# Tuning a nanobody against a Lactobacillus SLAP domain protein

The starting design is a 113-residue nanobody, modelled against a SLAP domain-containing protein from Lactobacillus. The target sequence may represent just one domain of that protein.

Target: MKQKVKYLIVAALCAISFGPSSQLNSVHAASHSISKTIMHDAQAYSKEGKKVKGKYHAYSNVILDDQPIIIGTEPHAPYYKVKNKKQYLKANNIDGVKRKVNHNSYVYASSTRKAEPKVIKAGSTVTTYGGAYQFKNGLLYYRIGGPKKQYIKAQNLGAITGPVQKKLQ

Starting nanobody: QVQLQESGGGLVQPGGSLRLSCAASGTDVRLSLMGWYRQAPGKERELVASINGGDTTLYAESVEGRFTISRDNVKNTLYLQMNSLKPEDTAMYYCRDFFTQSWGQGTQVTVSS

Here is the predicted structure of the unmutated complex.
């Protein structure tokens, strides 16, 4: 499934003065917003990295400030601010994370059912969204697409994303 | 494939200055969320500074006012200007692209008399 990302471009990177005045020169980073589809259920956080009221469902659209920031402590991660709200969403639930596929892998809808008769080849790259899900068989799976259920076994993925995050690396 | 290559480290006396560079390929420094980490011997890796595509910067309290993160979008290069260096700044410094979770190999900074 293709995700389309649209930009509202209102930006200027230079100083903007309105009207005649003896104003100090200033530089304004114009606020941009972007509509993105949430790819994994997303808990809202405060600017300090604490959980706050608010949850956003997978496959709904949300208007975000287009430039994420770093929130929390180690391991630091990018968060998007929800436009005009004091709510921040982990970018991993929206943009996902690229991971190397170490073993030829099926795409699953559940622990007992393949989503498609398709094999993702070892050596390729897949985008995972959110954290790992533990299925009824006790194994961990990552969401790799949607809105149809599309999961890959976590054990088949490598740790190509750098330092260990709190969830599977 | 994202590749990050740090340079500019070295040995410097306390109070001195260094500028670190991180040449990037496979990612657009102009549009990415980039940062510098450091790791001193026996310590956890820590975020030093970050800059996003909108030029919002963040600094660790220990370096604020002394270090400046910046980028050159034409050279696709991230910088860390380090002034008023202290022995406590001695560490391996790493470039990070937060979108791809990519790391550079690091460049050593040693601040010693």
């Amino acid at each position: 499934m293709k995700q389309k990302v649209k930009y509202l471009i209102v930006a200027a990177l230079c100083a903007i003065s309105f009207g005649p005045s003896s104003q100090l020169n200033s530089v304004h980073a114009a606020s941009h917003s972007i509509s993105k589809t949430i790819m994994h259920d997303a808990q809202a956080y405060s600017k300090e990295g604490k959980k706050v009221k608010g949850k956003y469902h997978a496959y709904s659209n949300v208007i975000l400030d287009d430039q994420p920031i770093i929130i929390g402590t180690e391991p630091h991660a990018p968060y998007y601010k929800v436009k005009n709200k004091k709510q921040y969403l982990k970018a991993n639930n929206i943009d996902g994370v690229k991971r190397k596929v170490n073993h030829n892998s099926y795409v699953y809808a559940s622990s007992t059912r393949k989503a498609e008769p398709k094999v993702i080849k070892a050596g390729s790259t897949v985008t995972t969204y959110g954290g790992a899900y533990q299925f009824k068989n006790g194994l961990l799976y990552y969401r790799i697409g949607g809105p149809k259920k599309q999961y890959i076994k976590a054990q088949n993925l490598g740790a190509i994303t750098g330092p260990v995050q709190k969830k599977l690396q | 494939q994202v590749q990050l290559q740090e340079s500019g480290g070295g040995l410097v006396q306390p109070g001195g200055s260094l500028r670190l560079s991180c040449a990037a390929s496979g990612t657009d420094v102009r549009l990415s969320l980039m940062g510098w980490y450091r790791q001193a011997p026996g310590k956890e890796r820590e975020l030093v500074a970050s800059i996003n595509g909108g030029d919002t910067t963040l600094y660790a309290e220990s370096v604020e006012g002394r270090f400046t993160i910046s980028r050159d979008n034409v050279k696709n290069t991230l910088y860390l200007q380090m002034n008023s260096l202290k022995p406590e700044d001695t560490a391996m410094y790493y470039c990070r692209d937060f979108f791809t979770q990519s790391w550079g190999q690091g460049t050593q900074v040693t601040v010693s008399s």

Residues are numbered sequentially along each chain, without an antibody numbering scheme. The structures are computed, and every effect on binding is a prediction model's judgment of the interface, not a measurement.

The nanobody sits on a largely nonpolar patch of the target made of Pro68, Ile69, Ile70 and Pro78. Leu33 in CDR1 touches all four, while in CDR3, Phe98 meets Ile70 and Phe99 meets Pro68. In CDR2, Asn52 lies against the target's Gln67 and hydrogen bonds to the Pro68 backbone, and the backbone of Gly53 bonds to Gln67. Framework residues Tyr37 and Leu47 rest against the target's His76.

Each variant is built from, and compared with, the best design so far, called the parent sequence.

## 1. L33V

This substitution shortens the binder's Leu33, which spans the target's Pro68, Ile69, Ile70 and Pro78. Next to the parent sequence, the L33V variant is predicted to bind far better.

Valine gives up Ile69 but keeps the other three, and the nanobody settles into a new position. Its Tyr37 leaves His76, while Phe98 gains Pro78 and Phe99 gains Ala91. The smaller side chain probably lets CDR3 seat more fully. L33V is carried forward.

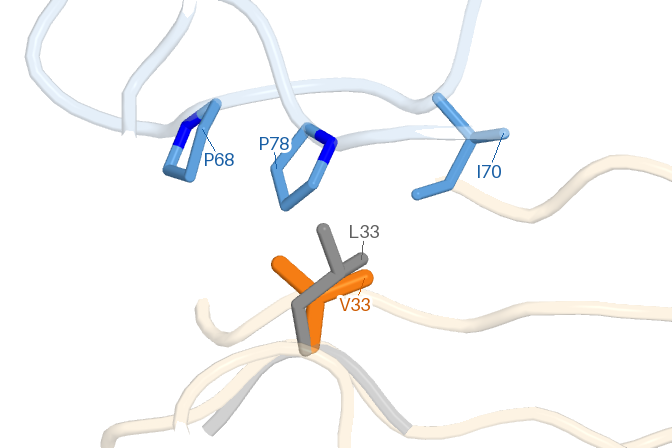
L33V beside target Pro68, Ile70 and Pro78, with the old binder overlaid on the new pose, the old side chain in gray, the new one in orange and target residues in blue. The close-ups each come from a single predicted structure, whose polar contacts are dashed; some don't hold up in repeat predictions, and the text doesn't count them.

## 2. V33I

The binder's Val33 contacts Pro68, Ile70 and Pro78, and isoleucine extends it by one carbon. When placed in the parent sequence, V33I shifts predicted binding unfavorably.

Ile33 recovers the contact with Ile69, yet valine stays. Both leucine and isoleucine reach that extra residue and both fare worse, which suggests that a compact fit matters more here than reach.

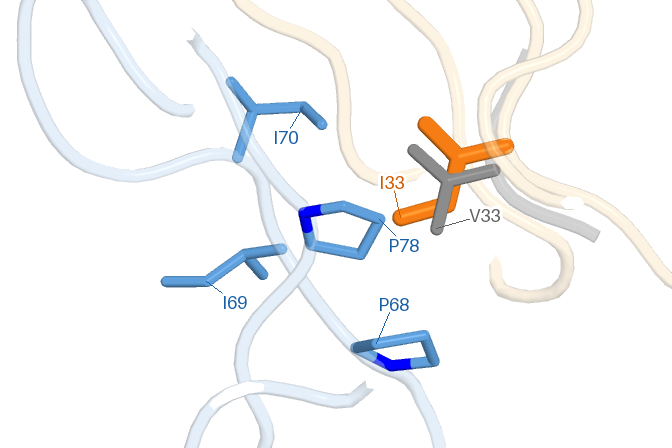
V33I with target Pro68, Ile69, Ile70 and Pro78.

## 3. L58F

Leu58, in the binder's CDR2, only grazes the target's Ile70. With L58F, the modelled hold on the target loosens sharply.

The ring finds no stable partner, and the nanobody moves, bringing its Gln1 against the target's Lys100 and its Gln101 against Thr161. A rigid aromatic group may fit poorly beside Ile70. Leucine is kept.

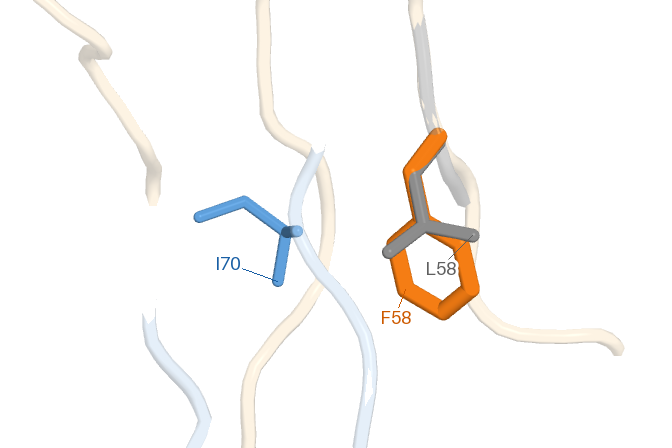
L58F near target Ile70.

## 4. G54L/T56Q

Two CDR2 residues grow together: Gly54, which brushes the target's Gln67, and Thr56, which brushes Ile69. This variant brings a large loss in predicted affinity.

The model cannot place the nanobody with confidence, so there are no new contacts to interpret. Crowding in the loop is plausible, but neither substitution can be singled out, and both are dropped.

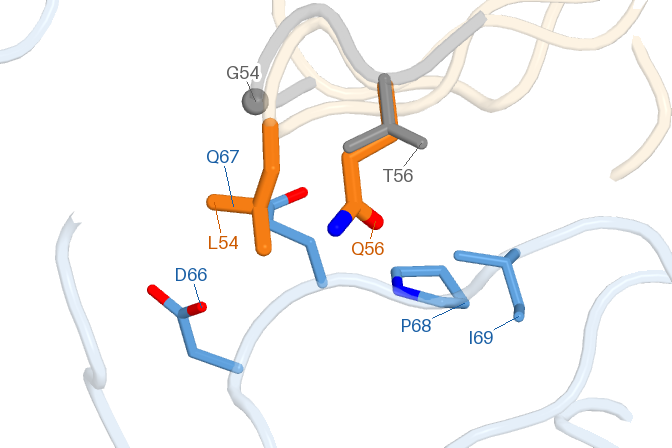
G54L/T56Q overlaid on the parent pose, with target Asp66, Gln67, Pro68 and Ile69.

## 5. Q101Y

Gln101, in the binder's CDR3, makes only glancing contact with the target's Val97 and Thr161. When tyrosine is tried here, binding rises, according to the model.

Tyr101 lies against Val97, Ile160 and Thr161, its broad ring probably covering this partly nonpolar surface better than glutamine can. The nanobody also repositions and engages the target's N-terminal strand: Leu47 meets Tyr7, Leu58 meets Ile9, and Thr57 forms a backbone-to-backbone hydrogen bond with Val10. Some of the gain may come from those distant contacts. The parent sequence becomes L33V/Q101Y.

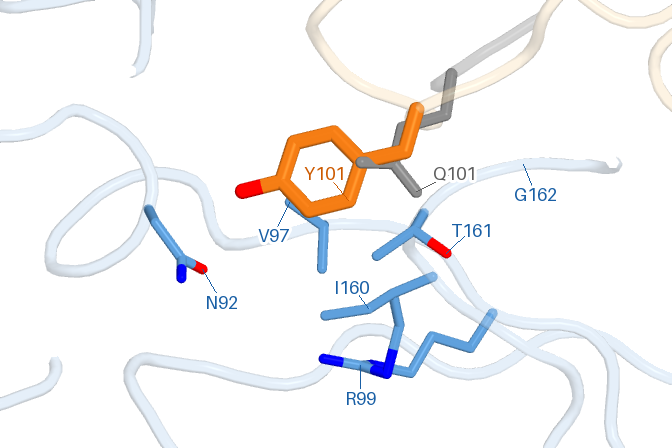
Q101Y among target Asn92, Val97, Arg99, Ile160, Thr161 and Gly162.

## 6. G53S/Y101L

The binder's Gly53 hydrogen bonds to Gln67 through its backbone, and Tyr101 covers Val97, Ile160 and Thr161. Predicted binding after G53S/Y101L is much weaker.

Ser53 has no lasting contact, and Leu101 keeps Val97 and Thr161 but misses Ile160. As the nanobody moves, Val33 loses Pro68, Leu47 loses Tyr7, and Thr57 loses its bond to Val10. Either substitution could be responsible, and neither is kept.

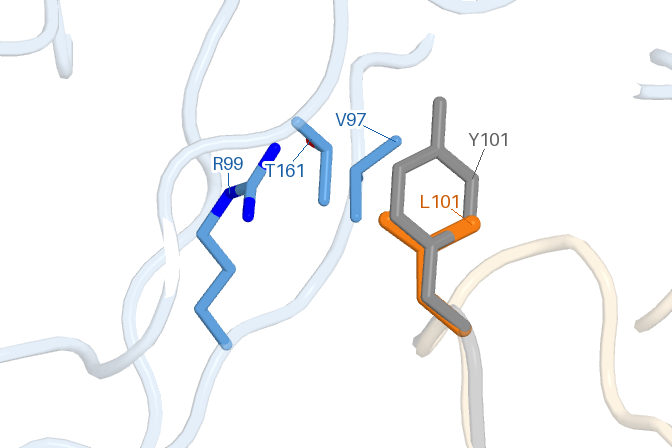
Y101L with target Val97, Arg99 and Thr161, the old binder overlaid on the new pose.

## 7. G53S/T56Y

Serine again replaces Gly53, whose backbone bonds to Gln67, and tyrosine replaces Thr56, which now rests against the target's Ala11. Compared with the parent sequence, this variant is expected to bind far worse.

No reliable binding position emerges. Tyrosine may be too bulky at 56, but its effect cannot be separated from that of the serine. The parent sequence stands.

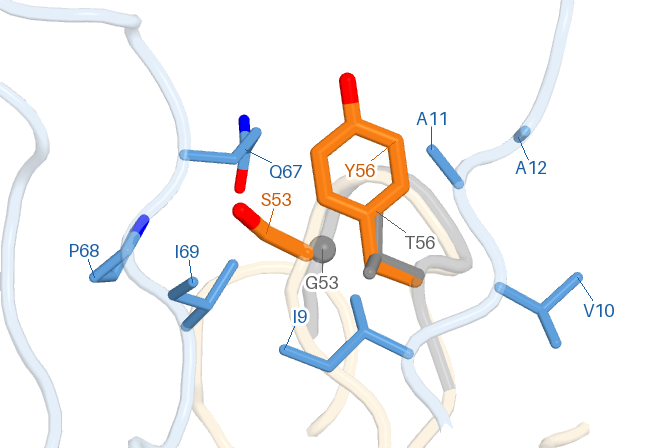
G53S/T56Y overlaid on the parent pose, near target residues Ile9 to Ala12 and Gln67 to Ile69.

## 8. L58K

In the current parent sequence, the binder's Leu58 nestles among the target's Tyr7, Ile9 and Ile70. Introducing L58K shifts computed binding strongly for the worse.

Lysine hydrogen bonds to the Ile70 backbone, and in the altered pose the binder's Thr100 reaches Pro163. However, Leu47 leaves Tyr7, and the backbone bonds from Thr57 to Val10 and from Tyr59 to Leu8 both disappear. One polar bond seems a poor trade for this nonpolar packing. Since phenylalanine also fared badly, leucine's shape probably counts along with its hydrophobicity, and it stays.

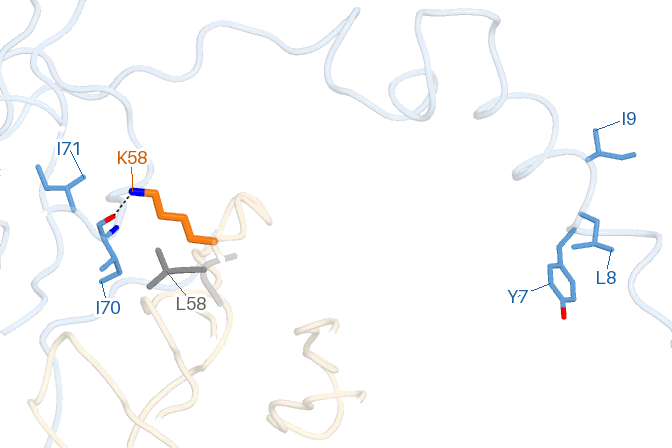
L58K with target Tyr7, Leu8, Ile9, Ile70 and Ile71.

## 9. F98V

Phe98 in the binder's CDR3 sits against the target's Ile70, His76 and Pro78. With F98V, the predicted grip on the target slackens greatly.

The model no longer finds a trustworthy arrangement for the complex. Valine is nonpolar too, but is probably too short to bridge three residues as the ring does. Phe98 is retained.

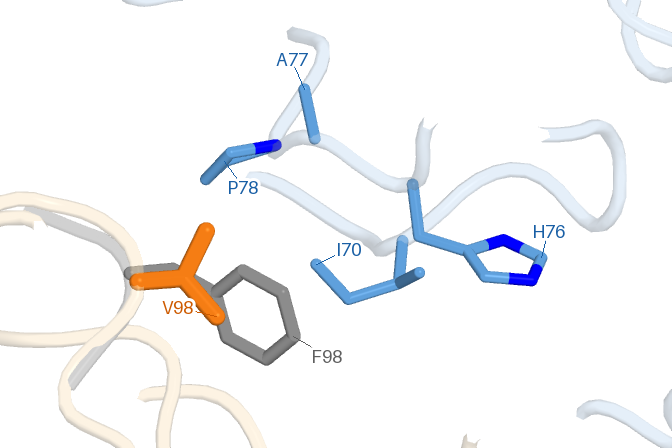
F98V overlaid on the parent pose, with target Ile70, His76, Ala77 and Pro78.

## 10. T57E/Y101F

The binder's Thr57 pairs backbone to backbone with Val10, while Tyr101 contacts Val97, Ile160 and Thr161. The T57E/Y101F variant shows a steep fall in predicted affinity.

The nanobody sits differently, with Glu57 just skimming Val5 and Phe101 lying against Val97 and Arg99. Disrupted pairing with the target's strand could explain the result, but so could removal of the tyrosine hydroxyl. Both substitutions are discarded.

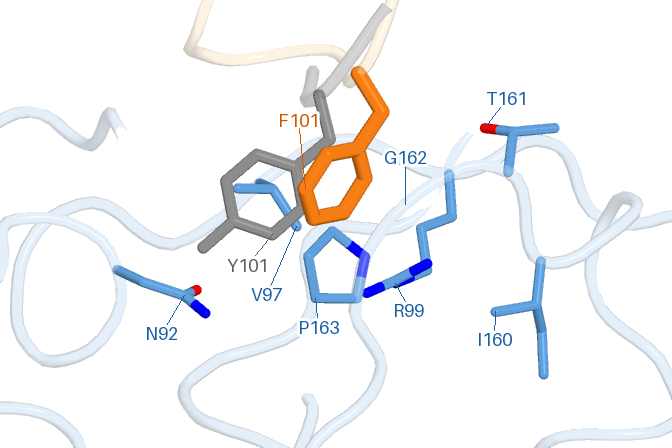
Y101F with target Asn92, Val97, Arg99 and residues Ile160 to Pro163.

## 11. G54S/T100I

The backbone of the binder's Gly54 now hydrogen bonds to Gln67, and Thr100 lightly touches the target's Lys98 and Ile160. With G54S/T100I in place, the model has binding going up.

Ser54 rests against Gln67 and Ile100 against Lys98, where it may benefit from the hydrocarbon stretch of the lysine side chain. Elsewhere, the binder's Tyr59 and Glu64 lose their contacts with Leu8, so those appear dispensable. The credit belongs to the pair, and the parent sequence becomes L33V/G54S/T100I/Q101Y.

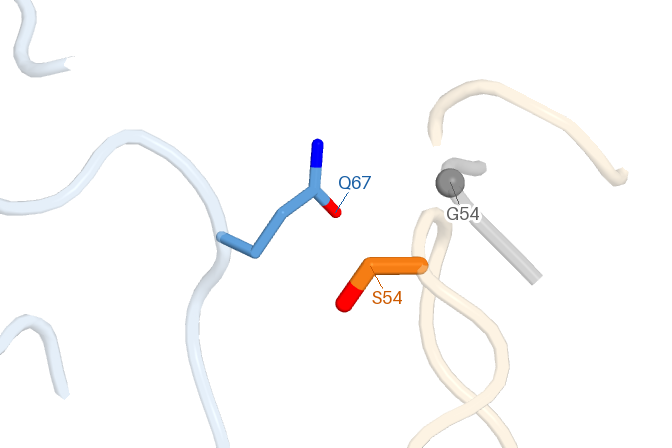
G54S beside target Gln67.

## 12. F99I

The binder's Phe99 contacts the target's Pro68, Pro78, Ala91 and Asp95, and its backbone hydrogen bonds to that of Lys98. Binding after F99I is predicted to be far weaker.

The variant cannot be docked with any confidence. Flat aromatic rings pack well against prolines, and the smaller, branched isoleucine probably cannot fill the same space. Phe99 stays.

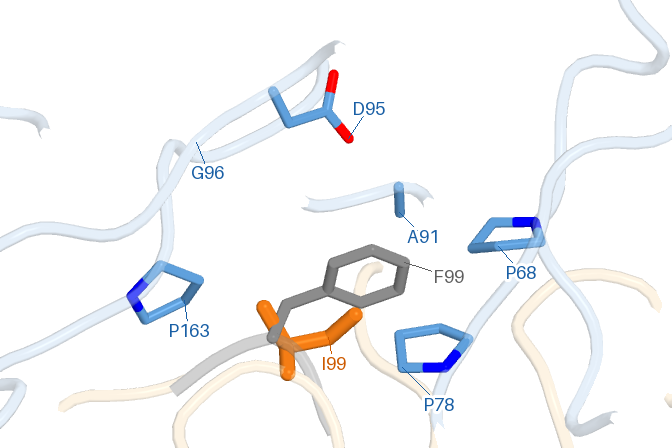
F99I with target Pro68, Pro78, Ala91, Asp95, Gly96 and Pro163.

## 13. G53S/Y59W

This variant changes the binder's Gly53, with its backbone bond to Gln67, and Tyr59, which sits at the fringe of the target's Lys6 and Leu8. Next to the parent sequence, it binds far worse in the model.

Ser53 does hydrogen bond to Gln67, while Trp59 makes no consistent contact. These contacts do not explain so large a drop, and neither substitution is kept. All three variants containing G53S have fared badly, which makes it suspect, though each carries a second change.

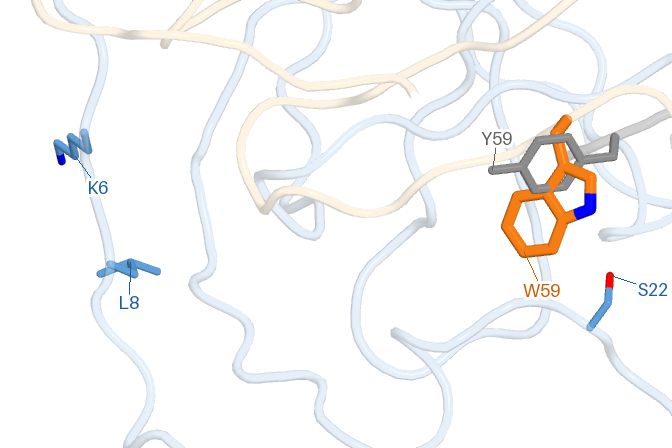
Y59W near target Lys6, Leu8 and Ser22.

## 14. G53L/F98L

Leucine replaces both the binder's Gly53, bonded to Gln67, and its Phe98, which bridges Ile70, His76 and Pro78. Placed in the parent sequence, the pair moves predicted binding far in the unfavorable direction.

The model settles on no dependable pose. The result is consistent with a need for the ring at 98, but the change at 53 might account for it alone. The parent sequence is unchanged.

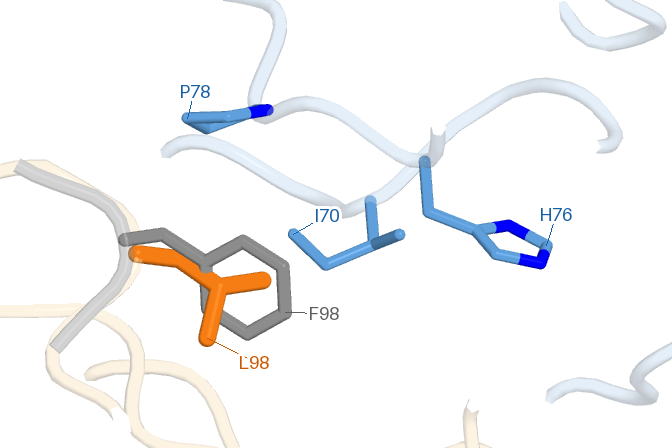
F98L overlaid on the parent pose, with target Ile70, His76 and Pro78.

## 15. G53L

Here leucine replaces Gly53 on its own, at the binder's backbone bond to Gln67. With G53L, the computed hold on the target loosens drastically.

Again the binding position is uncertain. A bulky nonpolar group probably suits this polar contact, or the local loop shape, poorly. G53L is rejected, and because it is enough to cause a large loss, the previous variant says little about F98L.

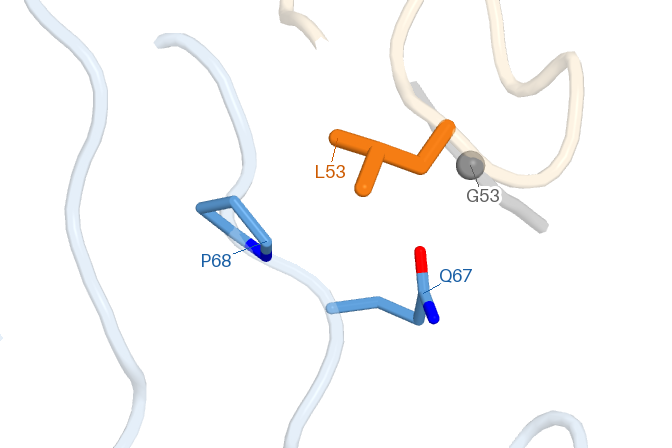
G53L beside target Gln67 and Pro68.

## 16. G53N

Asparagine now takes the place of the binder's Gly53, next to the target's Gln67. The G53N variant comes out about level in predicted affinity.

Asn53 hydrogen bonds to the backbone of Asp66, in place of the bond to Gln67. So this position can accept a side chain. Asparagine may be tolerated because it supplies a substitute bond and readily adopts backbone angles otherwise typical of glycine. With no clear gain, Gly53 remains.

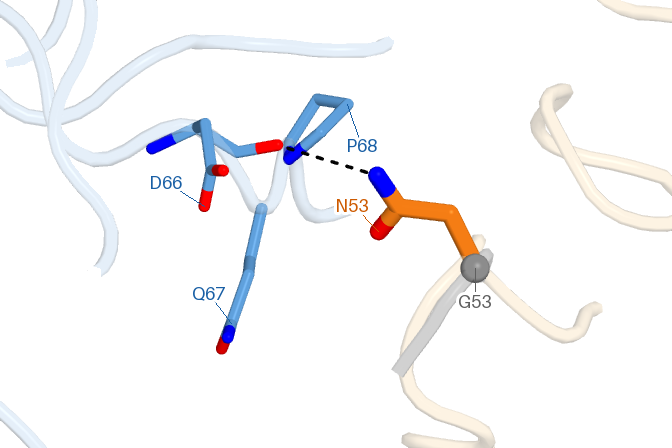
G53N with target Asp66, Gln67 and Pro68.

## 17. D55P/F98R

The binder's Asp55 has only slight contact with Val10, while Phe98 lies against Ile70, His76 and Pro78. When D55P/F98R is tried, binding drops steeply, according to the model.

No credible pose is found. Arginine would bring a charge to a mostly nonpolar patch, and proline could distort CDR2, but the two effects cannot be told apart. Neither is carried forward.

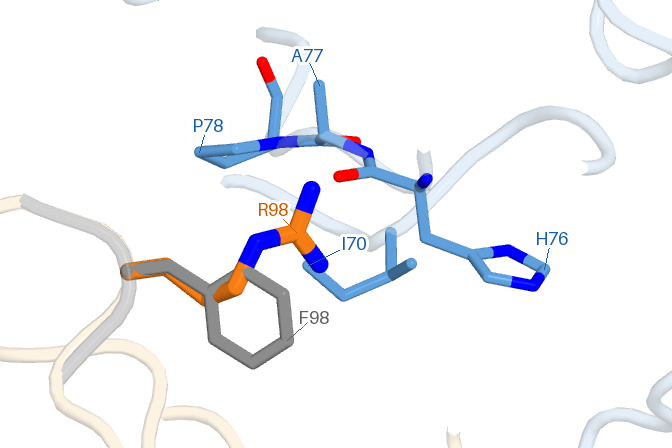
F98R overlaid on the parent pose, with target Ile70, His76, Ala77 and Pro78.

## What the target wants from a binder

The best design overall is L33V/G54S/T100I/Q101Y. It is predicted to bind far better than the starting nanobody, and its interface is modelled with confidence.

Final nanobody: QVQLQESGGGLVQPGGSLRLSCAASGTDVRLSVMGWYRQAPGKERELVASINGSDTTLYAESVEGRFTISRDNVKNTLYLQMNSLKPEDTAMYYCRDFFIYSWGQGTQVTVSS

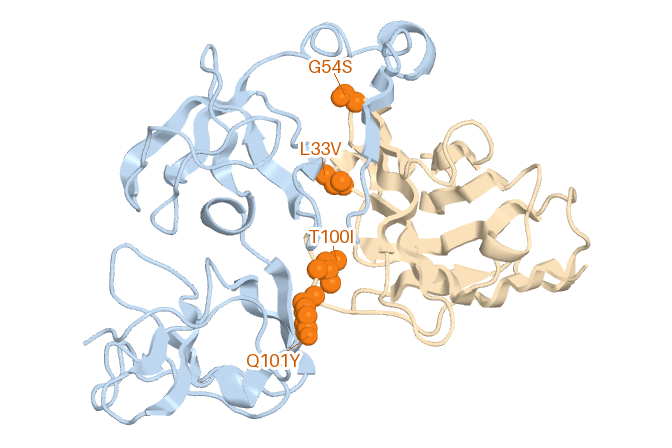
The final complex, with the target in pale blue, the binder in pale orange and side chains that differ from the start as orange spheres.

The predictions favor close nonpolar packing around the target's Pro68, Ile70 and Pro78. That means a compact valine at binder position 33 and phenylalanines at 98 and 99, which extend the contact to His76, Ala91 and Asp95. Leucine is preferred at 58, between the target's Tyr7 and Ile70. In the framework, Leu47 meets His76 and Glu61 meets Lys4 and Lys6, though neither position was varied.

Further along CDR3, the model favors tyrosine at 101, which ends up against the target's Arg99, Ala159 and Thr161. The backbones of both Phe99 and Tyr101 hydrogen bond to that of Lys98. Isoleucine at 100 also contacts Lys98, but is supported only together with serine at 54. Around the target's Gln67 and Pro68, the favored CDR2 keeps the hydrogen bonds from Asn52 and Gly53, with asparagine an acceptable alternative at 53.

The predictions argue against leucine or isoleucine at 33, leucine at 53, phenylalanine or lysine at 58, and smaller branched replacements for the rings at 98 and 99. Serine at 53 and larger residues at 56 also warrant caution, although they appear only in paired substitutions.